Designing a minibinder for a LytR/AlgR family response regulator

The target is a LytR/AlgR family response regulator transcription factor from Bacteroidales, and the sequence used here may represent a single domain. The binding site lies mostly on beta strands, with a mixture of aromatic, aliphatic, polar and charged side chains.

Target sequence: KEEREEENVPAETGVSSPEEEAILDRISVKDGSRIHLIHLEELLYIQASGDYVALFTTDGQYIKDQTMKYFESHLPVNLFIRIHRSCIVNSEQIMRVELFGKESYQVRLKTGVCLRASLTGYKLLKERLSL

The binder has 67 residues and meets this site with two helices and the loop between them.

Starting binder sequence: QLTADDLKRLIQAFMALFRNFQQNAAAGPGGGEEDDRIYELFQKIFKELFKLYKEHERERRRRQQQQ

Predicted complex (target, then binder):
């Protein structure tokens, strides 16, 4: 009855499958015959665009055939925040959050880009960043 | 005649224009309806460009299989 002493046994690492639902540490995009890997610290924001998403990074922009829901569920929730139905932002890239008029919330990035946030997105942003 | 590389460059250039729009148009007060209309225009253009890109990829794949 000693099959239970394996708390540090390789079988636990081999059969533990949170890796299939695991949080992404990089995003792959097909670039012709190459696969380009976007590391999360390079990713500034994601915009929905038709049936594709646009991935805006420090070194350029890329398209991927994927949904916003997929990224919302597979990116670190306190790092990447869905601020609008069509936008997910890297919270480490935010310079400031601006309120213009009644319920007009904008998120300004260090690059100067301004992204529109919904009321729900703004509330989520405040919660996740403890503002 | 556009190649797959030409279409990809067009898409990249248009994404850069969209990023510039977001730097300039989304920064001010009172941008709601007009910004939404401009955003919708960008989305329509992207949809058409991605459609052309998909068609060109399909055609390129057929040519590779024939050669």
């Amino acid at each position: 009855k000693e099959e239970r002493e394996e708390e540090n046994v390789p079988a636990e690492t081999g059969v533990s499958s949170p890796e299939e639902e695991a949080i992404l540490d990089r995003i792959s995009v097909k670039d012709g015959s190459r696969i380009h890997l976007i590391h999360l610290e390079e990713l500034l924001y994601i915009q929905a665009s038709g049936d594709y998403v646009a991935l805006f990074t420090t070194d350029g922009q890329y398209i991927k055939d994927q949904t916003m829901k997929y990224f919302e569920s597979h990116l670190p929730v306190n790092l990447f925040i869905r601020i609008h139905r069509s936008c997910i932002v890297n919270s480490e890239q935010i310079m400031r959050v601006e309120l213009f008029g009644k319920e007009s919330y904008q998120v300004r990035l260090k690059t100067g880009v301004c992204l529109r946030a919904s009321l729900t997105g703004y509330k989520l942003l405040k919660e996740r960043l403890s503002l | 005649q556009l190649t797959a590389d030409d279409l990809k460059r067009l898409i990249q250039a248009f994404m850069a224009l969209f990023r510039n729009f977001q730097q300039n148009a989304a920064a001010g007060p009172g941008g709601g309806e007009e910004d939404d209309r401009i955003y919708e225009l960008f989305q329509k253009i992207f949809k058409e460009l991605f459609k052309l890109y998909k068609e060109h990829e399909r055609e390129r794949r057929r040519r590779q299989q024939q050669q």

All structures and effects on binding described here come from computation, and none has been measured. Each design makes one or more swaps in the parent sequence, meaning the best binder so far, and is compared with it.

1. What does R19K/A27E do? Binder Arg19, in the first helix, rests on target Phe56 and hydrogen-bonds to the Thr57 backbone, while binder Ala27, in the loop, grazes the target around Arg108. Prediction: Computed affinity is about the same, and the parent sequence stays. Lys19 keeps the Phe56 contact without the hydrogen bond, and Glu27 only brushes Arg108, suggesting that the bond to Thr57 is dispensable.

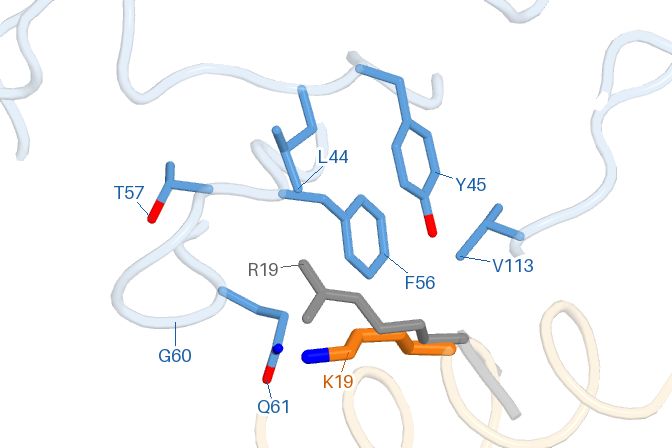
R19K is shown near target Tyr45, Phe56 and Thr57, with the old side chain gray, the new one orange and target residues blue. Only one of the repeated predictions is pictured each time, with dashes for its possible hydrogen bonds; only those that persist from model to model count as bonds in the text.

2. How does Q43M fare? Binder Gln43, in the second helix, touches target Ser49 and hydrogen-bonds to the Ala48 backbone. Prediction: The swap is predicted to improve binding and is carried forward. Met43 lies against target Gln47 instead. A flexible nonpolar side chain may cover this patch without the cost of stripping water from an amide.

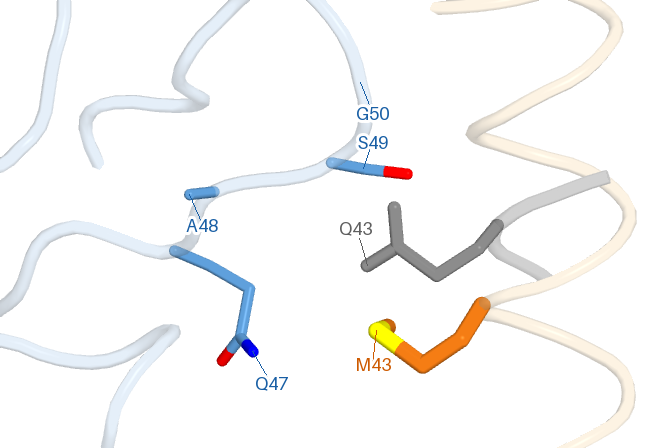
Q43M is shown with target Gln47, Ala48 and Ser49.

3. What follows from Q23N? Binder Gln23, late in the first helix, hydrogen-bonds to the target's Thr111 backbone and contacts Gly112 and Val113. Prediction: The design underperforms in silico and is set aside. Asn23 still touches Gly112 but bonds to the Val113 backbone, an arrangement that may suit an amide less well.

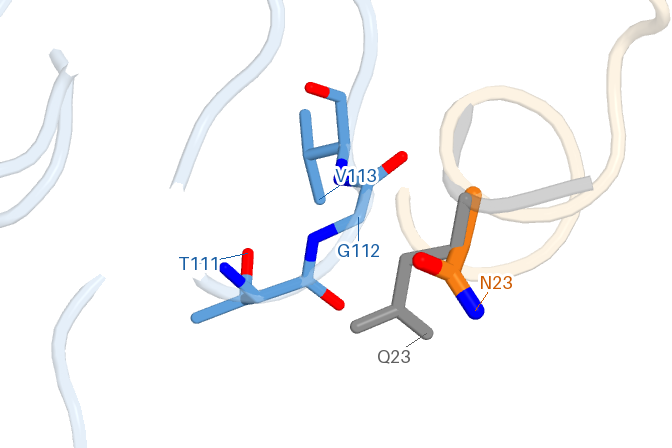
Q23N appears beside target Thr111, Gly112 and Val113.

4. What happens with M15L/Q22R/Y39E? In the binder's first helix, Met15 sits among target Ala54, Phe56, Gln61, Tyr62 and Ile63, while Gln22 hydrogen-bonds to target Tyr45, touches Val113 and pairs backbones with Cys114. In the second, Tyr39 bonds to target Gln47 and leans on Arg116. Prediction: Predicted affinity falls sharply, so the parent sequence stands. Leu15 loses Tyr62, Arg22 bonds to Gln47 in place of Tyr45, and Glu39 forms a salt bridge with Arg116. The new polar contacts apparently cannot offset what is lost, though no single swap can be blamed.

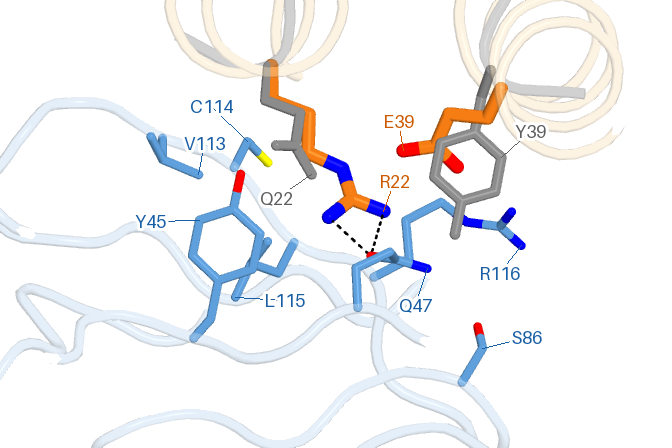
Q22R and Y39E are shown with target Tyr45, Gln47, Cys114 and Arg116.

5. What is the effect of Y53L? Binder Tyr53, in the second helix, lies against target Tyr52. Prediction: Predicted affinity rises, and Leu53 joins the parent sequence. Leucine keeps the Tyr52 contact, so a compact hydrophobic group seems sufficient. Elsewhere, binder Gln12 gains a hydrogen bond to the target's Gln61 backbone and binder Lys8 loses its salt bridge to target Asp31, leaving the source of the gain uncertain.

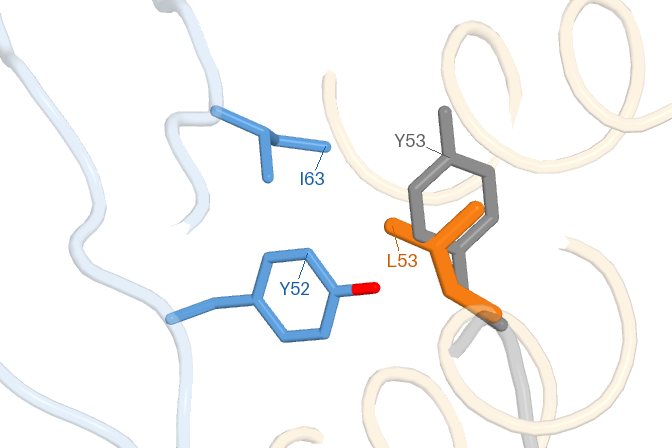
Y53L is shown with target Tyr52 and Ile63.

6. How does Y39W compare? In the current parent sequence, binder Tyr39 only skims target Gln47. Prediction: The swap is predicted to impair binding severely and is dropped. Trp39 meets target Arg116, while binder Lys54 loses contact with target Tyr52. The larger ring may shift the second helix, but these contacts hardly explain so large a loss.

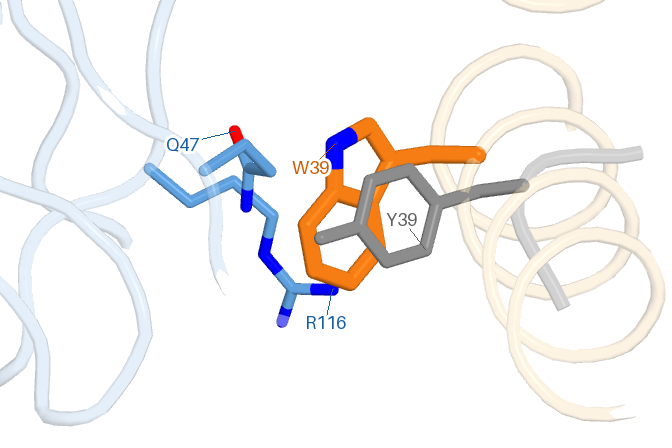
Y39W appears with target Gln47 and Arg116.

7. What does R19E/Q22H/Y39H change? Binder Arg19 contacts target Phe56 and Thr57, binder Gln22 engages target Tyr45, Val113 and Cys114, and binder Tyr39 grazes target Gln47. Prediction: Predicted affinity decreases, and the swaps are not kept. Glu19 touches Phe56 and Val113 and hydrogen-bonds to target Gln61. His22 retains only the backbone bond to Cys114, and His39 remains marginal. Losing the Tyr45 contact could matter, although the three effects cannot be separated.

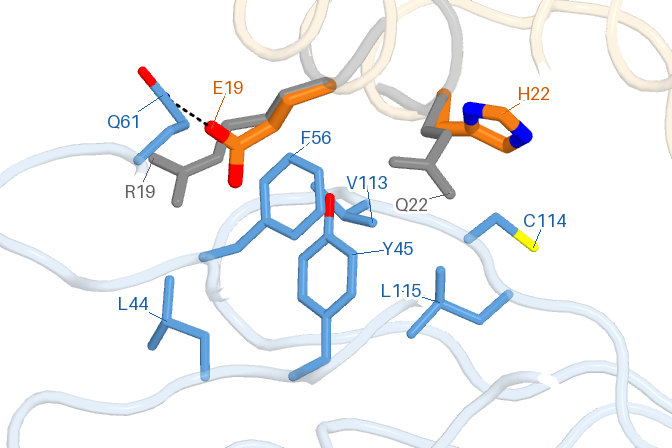
R19E and Q22H are shown with target Tyr45, Phe56, Gln61, Val113 and Cys114.

8. What comes of M15W? Binder Met15 nestles among target Ala54, Phe56, Gln61, Tyr62 and Ile63. Prediction: The design underperforms in silico by a wide margin, and methionine stays. The complex cannot be modelled reliably, so the new contacts are unknown. A rigid indole is plausibly too large for a space occupied by a slender, flexible chain.

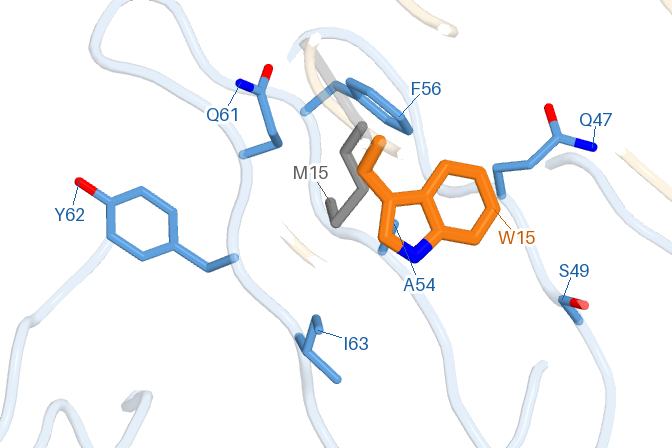
M15W is shown with target Ala54, Phe56, Gln61, Tyr62 and Ile63.

9. What does Q22R do alone? Binder Gln22 hydrogen-bonds to target Tyr45, rests against it and Val113, and pairs backbones with Cys114. Prediction: Predicted affinity falls steeply, leaving the parent sequence unchanged. Arg22 confines its contacts to Cys114, giving up Tyr45 and Val113. A positive charge may be poorly accommodated on this partly nonpolar patch near target Arg116.

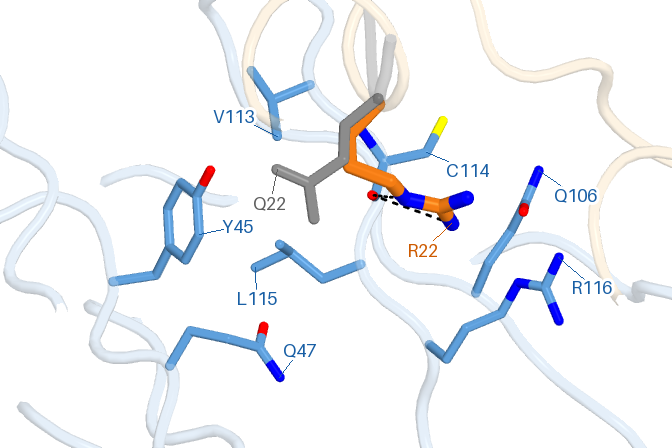
Q22R appears among target Tyr45, Val113, Cys114 and Arg116.

10. How does M15F fare? Binder Met15 spans target Ala54, Phe56 and the stretch from Gln61 to Ile63. Prediction: Phenylalanine is predicted to impair binding and is not adopted. Phe15 keeps most of these neighbours but loses Tyr62, and binder Gln12 loses its bond to the Gln61 backbone. Together with the tryptophan result, this suggests that shape and flexibility matter here as well as hydrophobicity.

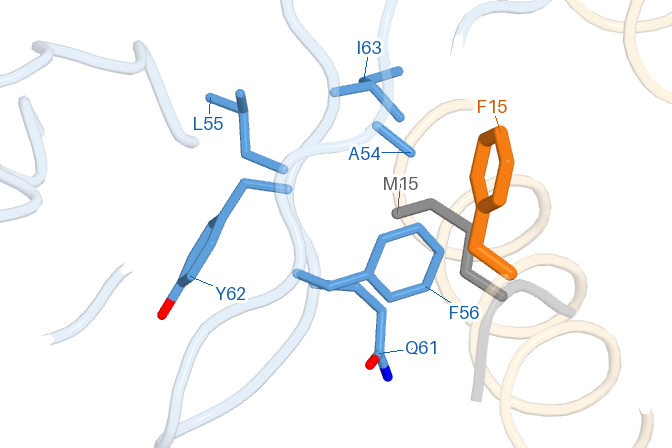
M15F is shown against target Ala54, Phe56, Gln61, Tyr62 and Ile63.

11. What happens with K54W? Binder Lys54, in the second helix, touches target Asp51 and Tyr52 and forms a salt bridge with the aspartate. Prediction: Predicted affinity is essentially unchanged, so lysine remains. Trp54 touches both residues without the salt bridge. Either that charge pair contributes little or the broad ring makes up for it.

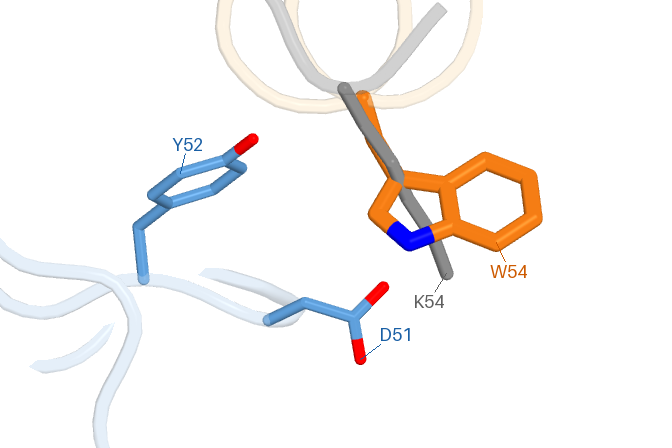
K54W is shown beside target Asp51 and Tyr52.

12. What is the effect of F18E? Binder Phe18, in the first helix, rests on target Gln47. Prediction: Predicted affinity decreases greatly, and the swap is discarded. Glu18 scarcely reaches target Gln47 and Phe56, and binder Gln22 loses its hold on target Tyr45 and Cys114. The phenyl ring probably helps seat this part of the helix in a way that a smaller, charged group cannot.

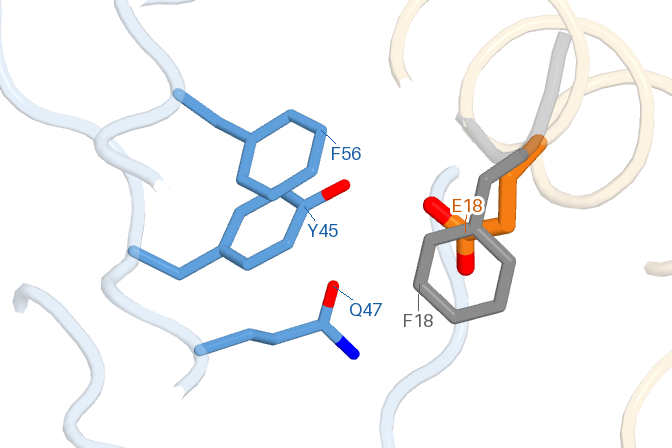
F18E appears with target Tyr45, Gln47 and Phe56.

13. What follows from R19H/Q23A/A26E? Binder Arg19 contacts target Phe56 and the Thr57 backbone, and binder Gln23 contacts target Thr111, Gly112 and Val113. Ala26, in the binder's loop, has no lasting partner. Prediction: This design outperforms the parent sequence in silico and replaces it. His19 hydrogen-bonds to target Tyr45 and fits against Tyr45, Phe56 and Val113, taking over packing that binder Gln22 gives up. Ala23 touches Val113, and Glu26 stays free. The histidine's fit is a plausible reason, but no swap is tested alone.

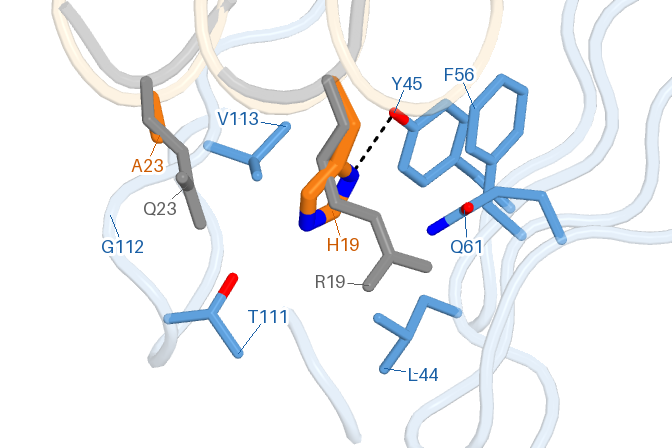
R19H and Q23A are shown with target Tyr45, Phe56, Thr111 and Val113.

14. How does A27S/Y39E/F50S compare? Binder Ala27 brushes target Phe100 and Gln106, and binder Tyr39 now leans on target Arg116. Phe50, in the binder's second helix, covers target Ser49, Tyr52 and Ile63. Prediction: The combination is predicted to impair binding greatly and is dropped. Ser27 hydrogen-bonds to target Arg108, but Glu39 hardly reaches Arg116 and Ser50 keeps only Tyr52. Binder Gln12 and Met15 also lose Ile63. Removing two aromatic rings likely costs more than the new contacts return.

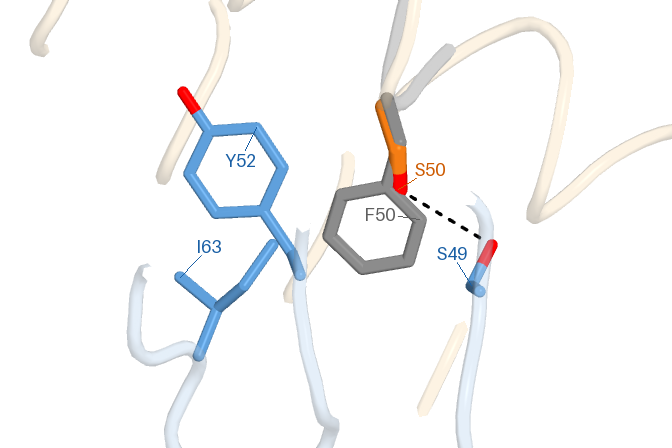
F50S is shown with target Ser49, Tyr52 and Ile63.

15. What does Q12R/Q22W do? Binder Gln12, in the first helix, bonds to the target's Gln61 backbone and touches Ile63, while binder Gln22 bonds to target Tyr45 and Cys114. Prediction: Predicted affinity increases, and both swaps are carried forward. Arg12 keeps the glutamine's contacts and adds packing against target Tyr62 and a salt bridge to Asp31. Trp22 holds only the backbone bond to Cys114. Binder Phe18 shifts from target Gln47 toward Tyr45 and Leu115, and the binder's Ala25 backbone bonds to target Arg108, although binder Met15 loses Tyr62 and Ile63. The gain may reflect the charge pair, the repacking or both.

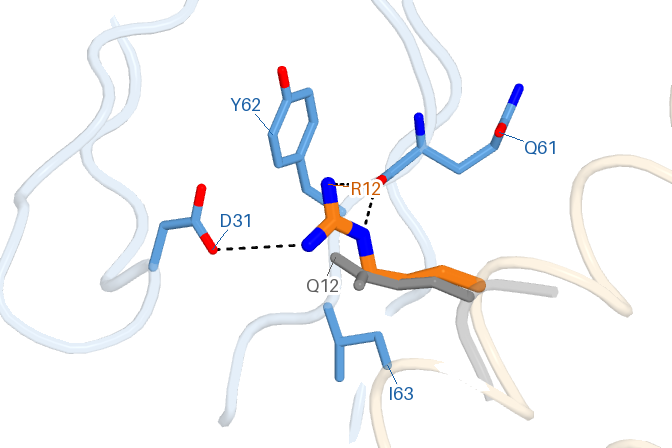
Q12R appears with target Asp31, Gln61, Tyr62 and Ile63.

16. What comes of W22R? Binder Trp22 engages target Cys114 backbone to backbone. Prediction: The design underperforms in silico, and tryptophan stays. Arg22 keeps that bond, adds one to target Gln47 and touches Val113 and Leu115. However, binder Phe18 leaves target Tyr45 and Leu115, and binder Ala25 releases target Arg108. Tryptophan may therefore help indirectly by positioning its neighbours, while arginine again seems a poor match.

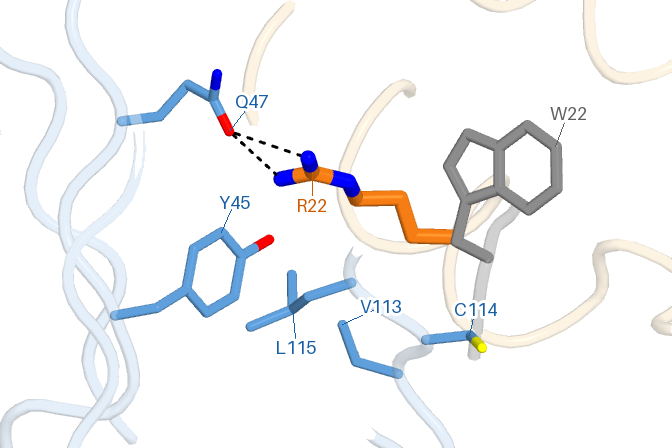
W22R is shown with target Gln47, Val113, Cys114 and Leu115.

17. What happens with F18W/Y39D? Binder Phe18 sits against target Tyr45, Phe56 and Leu115. Binder Tyr39 lies on target Leu115 and Arg116 and hydrogen-bonds to the latter's backbone. Prediction: Predicted affinity falls far below that of the parent sequence, which is retained. No dependable bound arrangement emerges. Enlarging one ring while removing another may disrupt the packing around Leu115 from both helices.

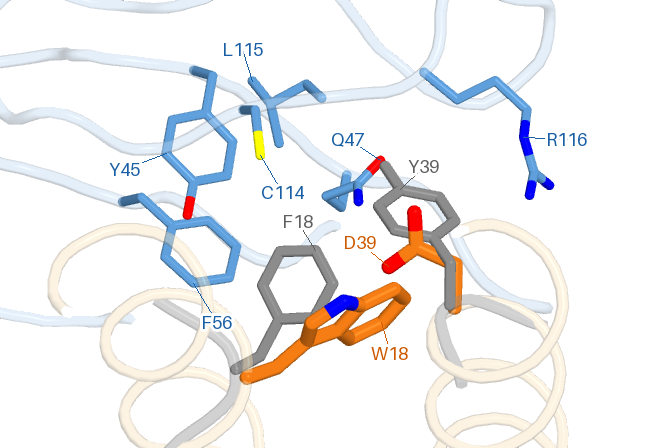
F18W and Y39D are laid onto the parent sequence's pose, near target Tyr45, Phe56, Leu115 and Arg116.

18. How does F18W fare alone? Binder Phe18 again starts against target Tyr45, Phe56 and Leu115. Prediction: The swap is predicted to impair binding severely, so phenylalanine remains. Trp18 hydrogen-bonds to Tyr45 and touches Phe56 but loses Leu115. Binder Tyr39 also loses Leu115, along with its bond to the target's Arg116 backbone. The extra bulk seems enough to unsettle this cluster even with Tyr39 present.

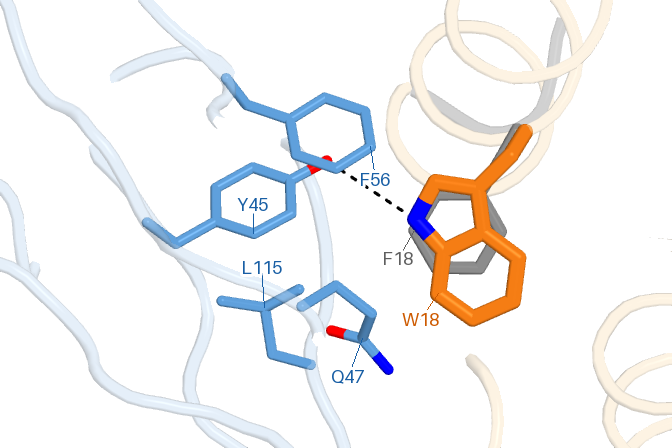
F18W is shown with target Tyr45, Gln47, Phe56 and Leu115.

19. What is the effect of D35F? Binder Asp35, early in the second helix, makes no persistent contact with the target. Prediction: Predicted affinity decreases, and aspartate is kept. Phe35 reaches target Gln106, Cys114 and Arg116, but binder Glu26, Ala27 and Pro29 lose contacts with target Arg108, Gln106 and Arg116, respectively. The ring probably competes with the binder's own loop for this surface.

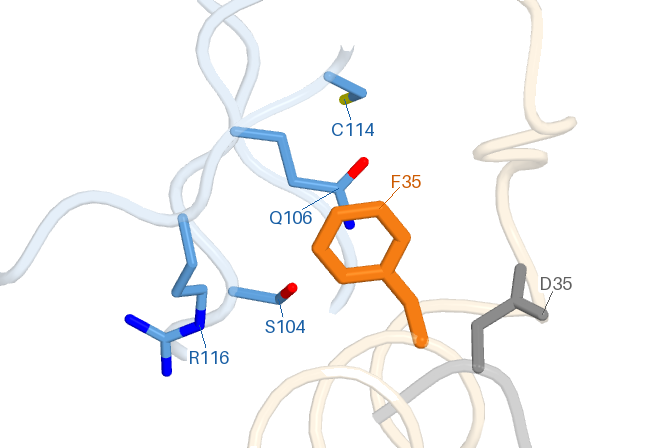
D35F appears with target Ser104, Gln106, Cys114 and Arg116.

The best overall is design 15, which carries Q12R/R19H/Q22W/Q23A/A26E/Q43M/Y53L. It far outperforms the starting binder in silico, and its interface is predicted with confidence.

Final binder sequence: QLTADDLKRLIRAFMALFHNFWANAEAGPGGGEEDDRIYELFMKIFKELFKLLKEHERERRRRQQQQ

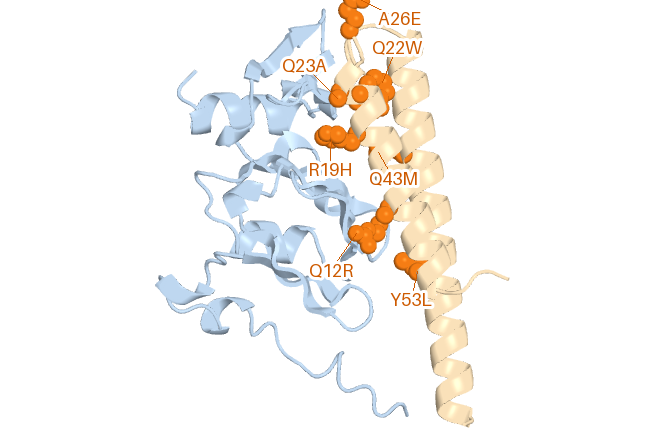
The whole final complex is shown with the target pale blue, the binder pale orange and side chains that differ from the start as orange spheres.

What does this target want from a binder? The predictions favor a closely fitted, largely hydrophobic centre. On the first helix, that means a flexible Met15 against target Ala54, Phe56 and Gln61, and Phe18 against target Tyr45, Phe56 and Leu115. On the second, they favor Tyr39 over target Leu115 and Arg116, Leu53 on target Tyr52, and methionine at position 43, although it has no steady target contact in the final model. Binder Phe50 covers target Ser49, Tyr52 and Ile63 and appears worth keeping, though it is changed only alongside other residues.

Around this centre, the predictions favor two sets of binder residues, each supported as a group. One is Arg12, paired with target Asp31, together with Trp22, whose backbone bonds to target Cys114. The other is His19, bonded to target Tyr45, with a small Ala23 and with Glu26. In the final model, the backbone of the binder's loop bonds to target Gln106 and Arg108, and binder Asp36 and Glu40 pair with target Arg116.

The predictions disfavor aromatic rings at binder position 15, tryptophan at 18 or 39, glutamate at 18, arginine at 22, asparagine at 23 and phenylalanine at 35, while position 54 tolerates either lysine or tryptophan. They generally favor preserving the central packing and the loop's hydrogen bonds over adding a contact that disturbs them.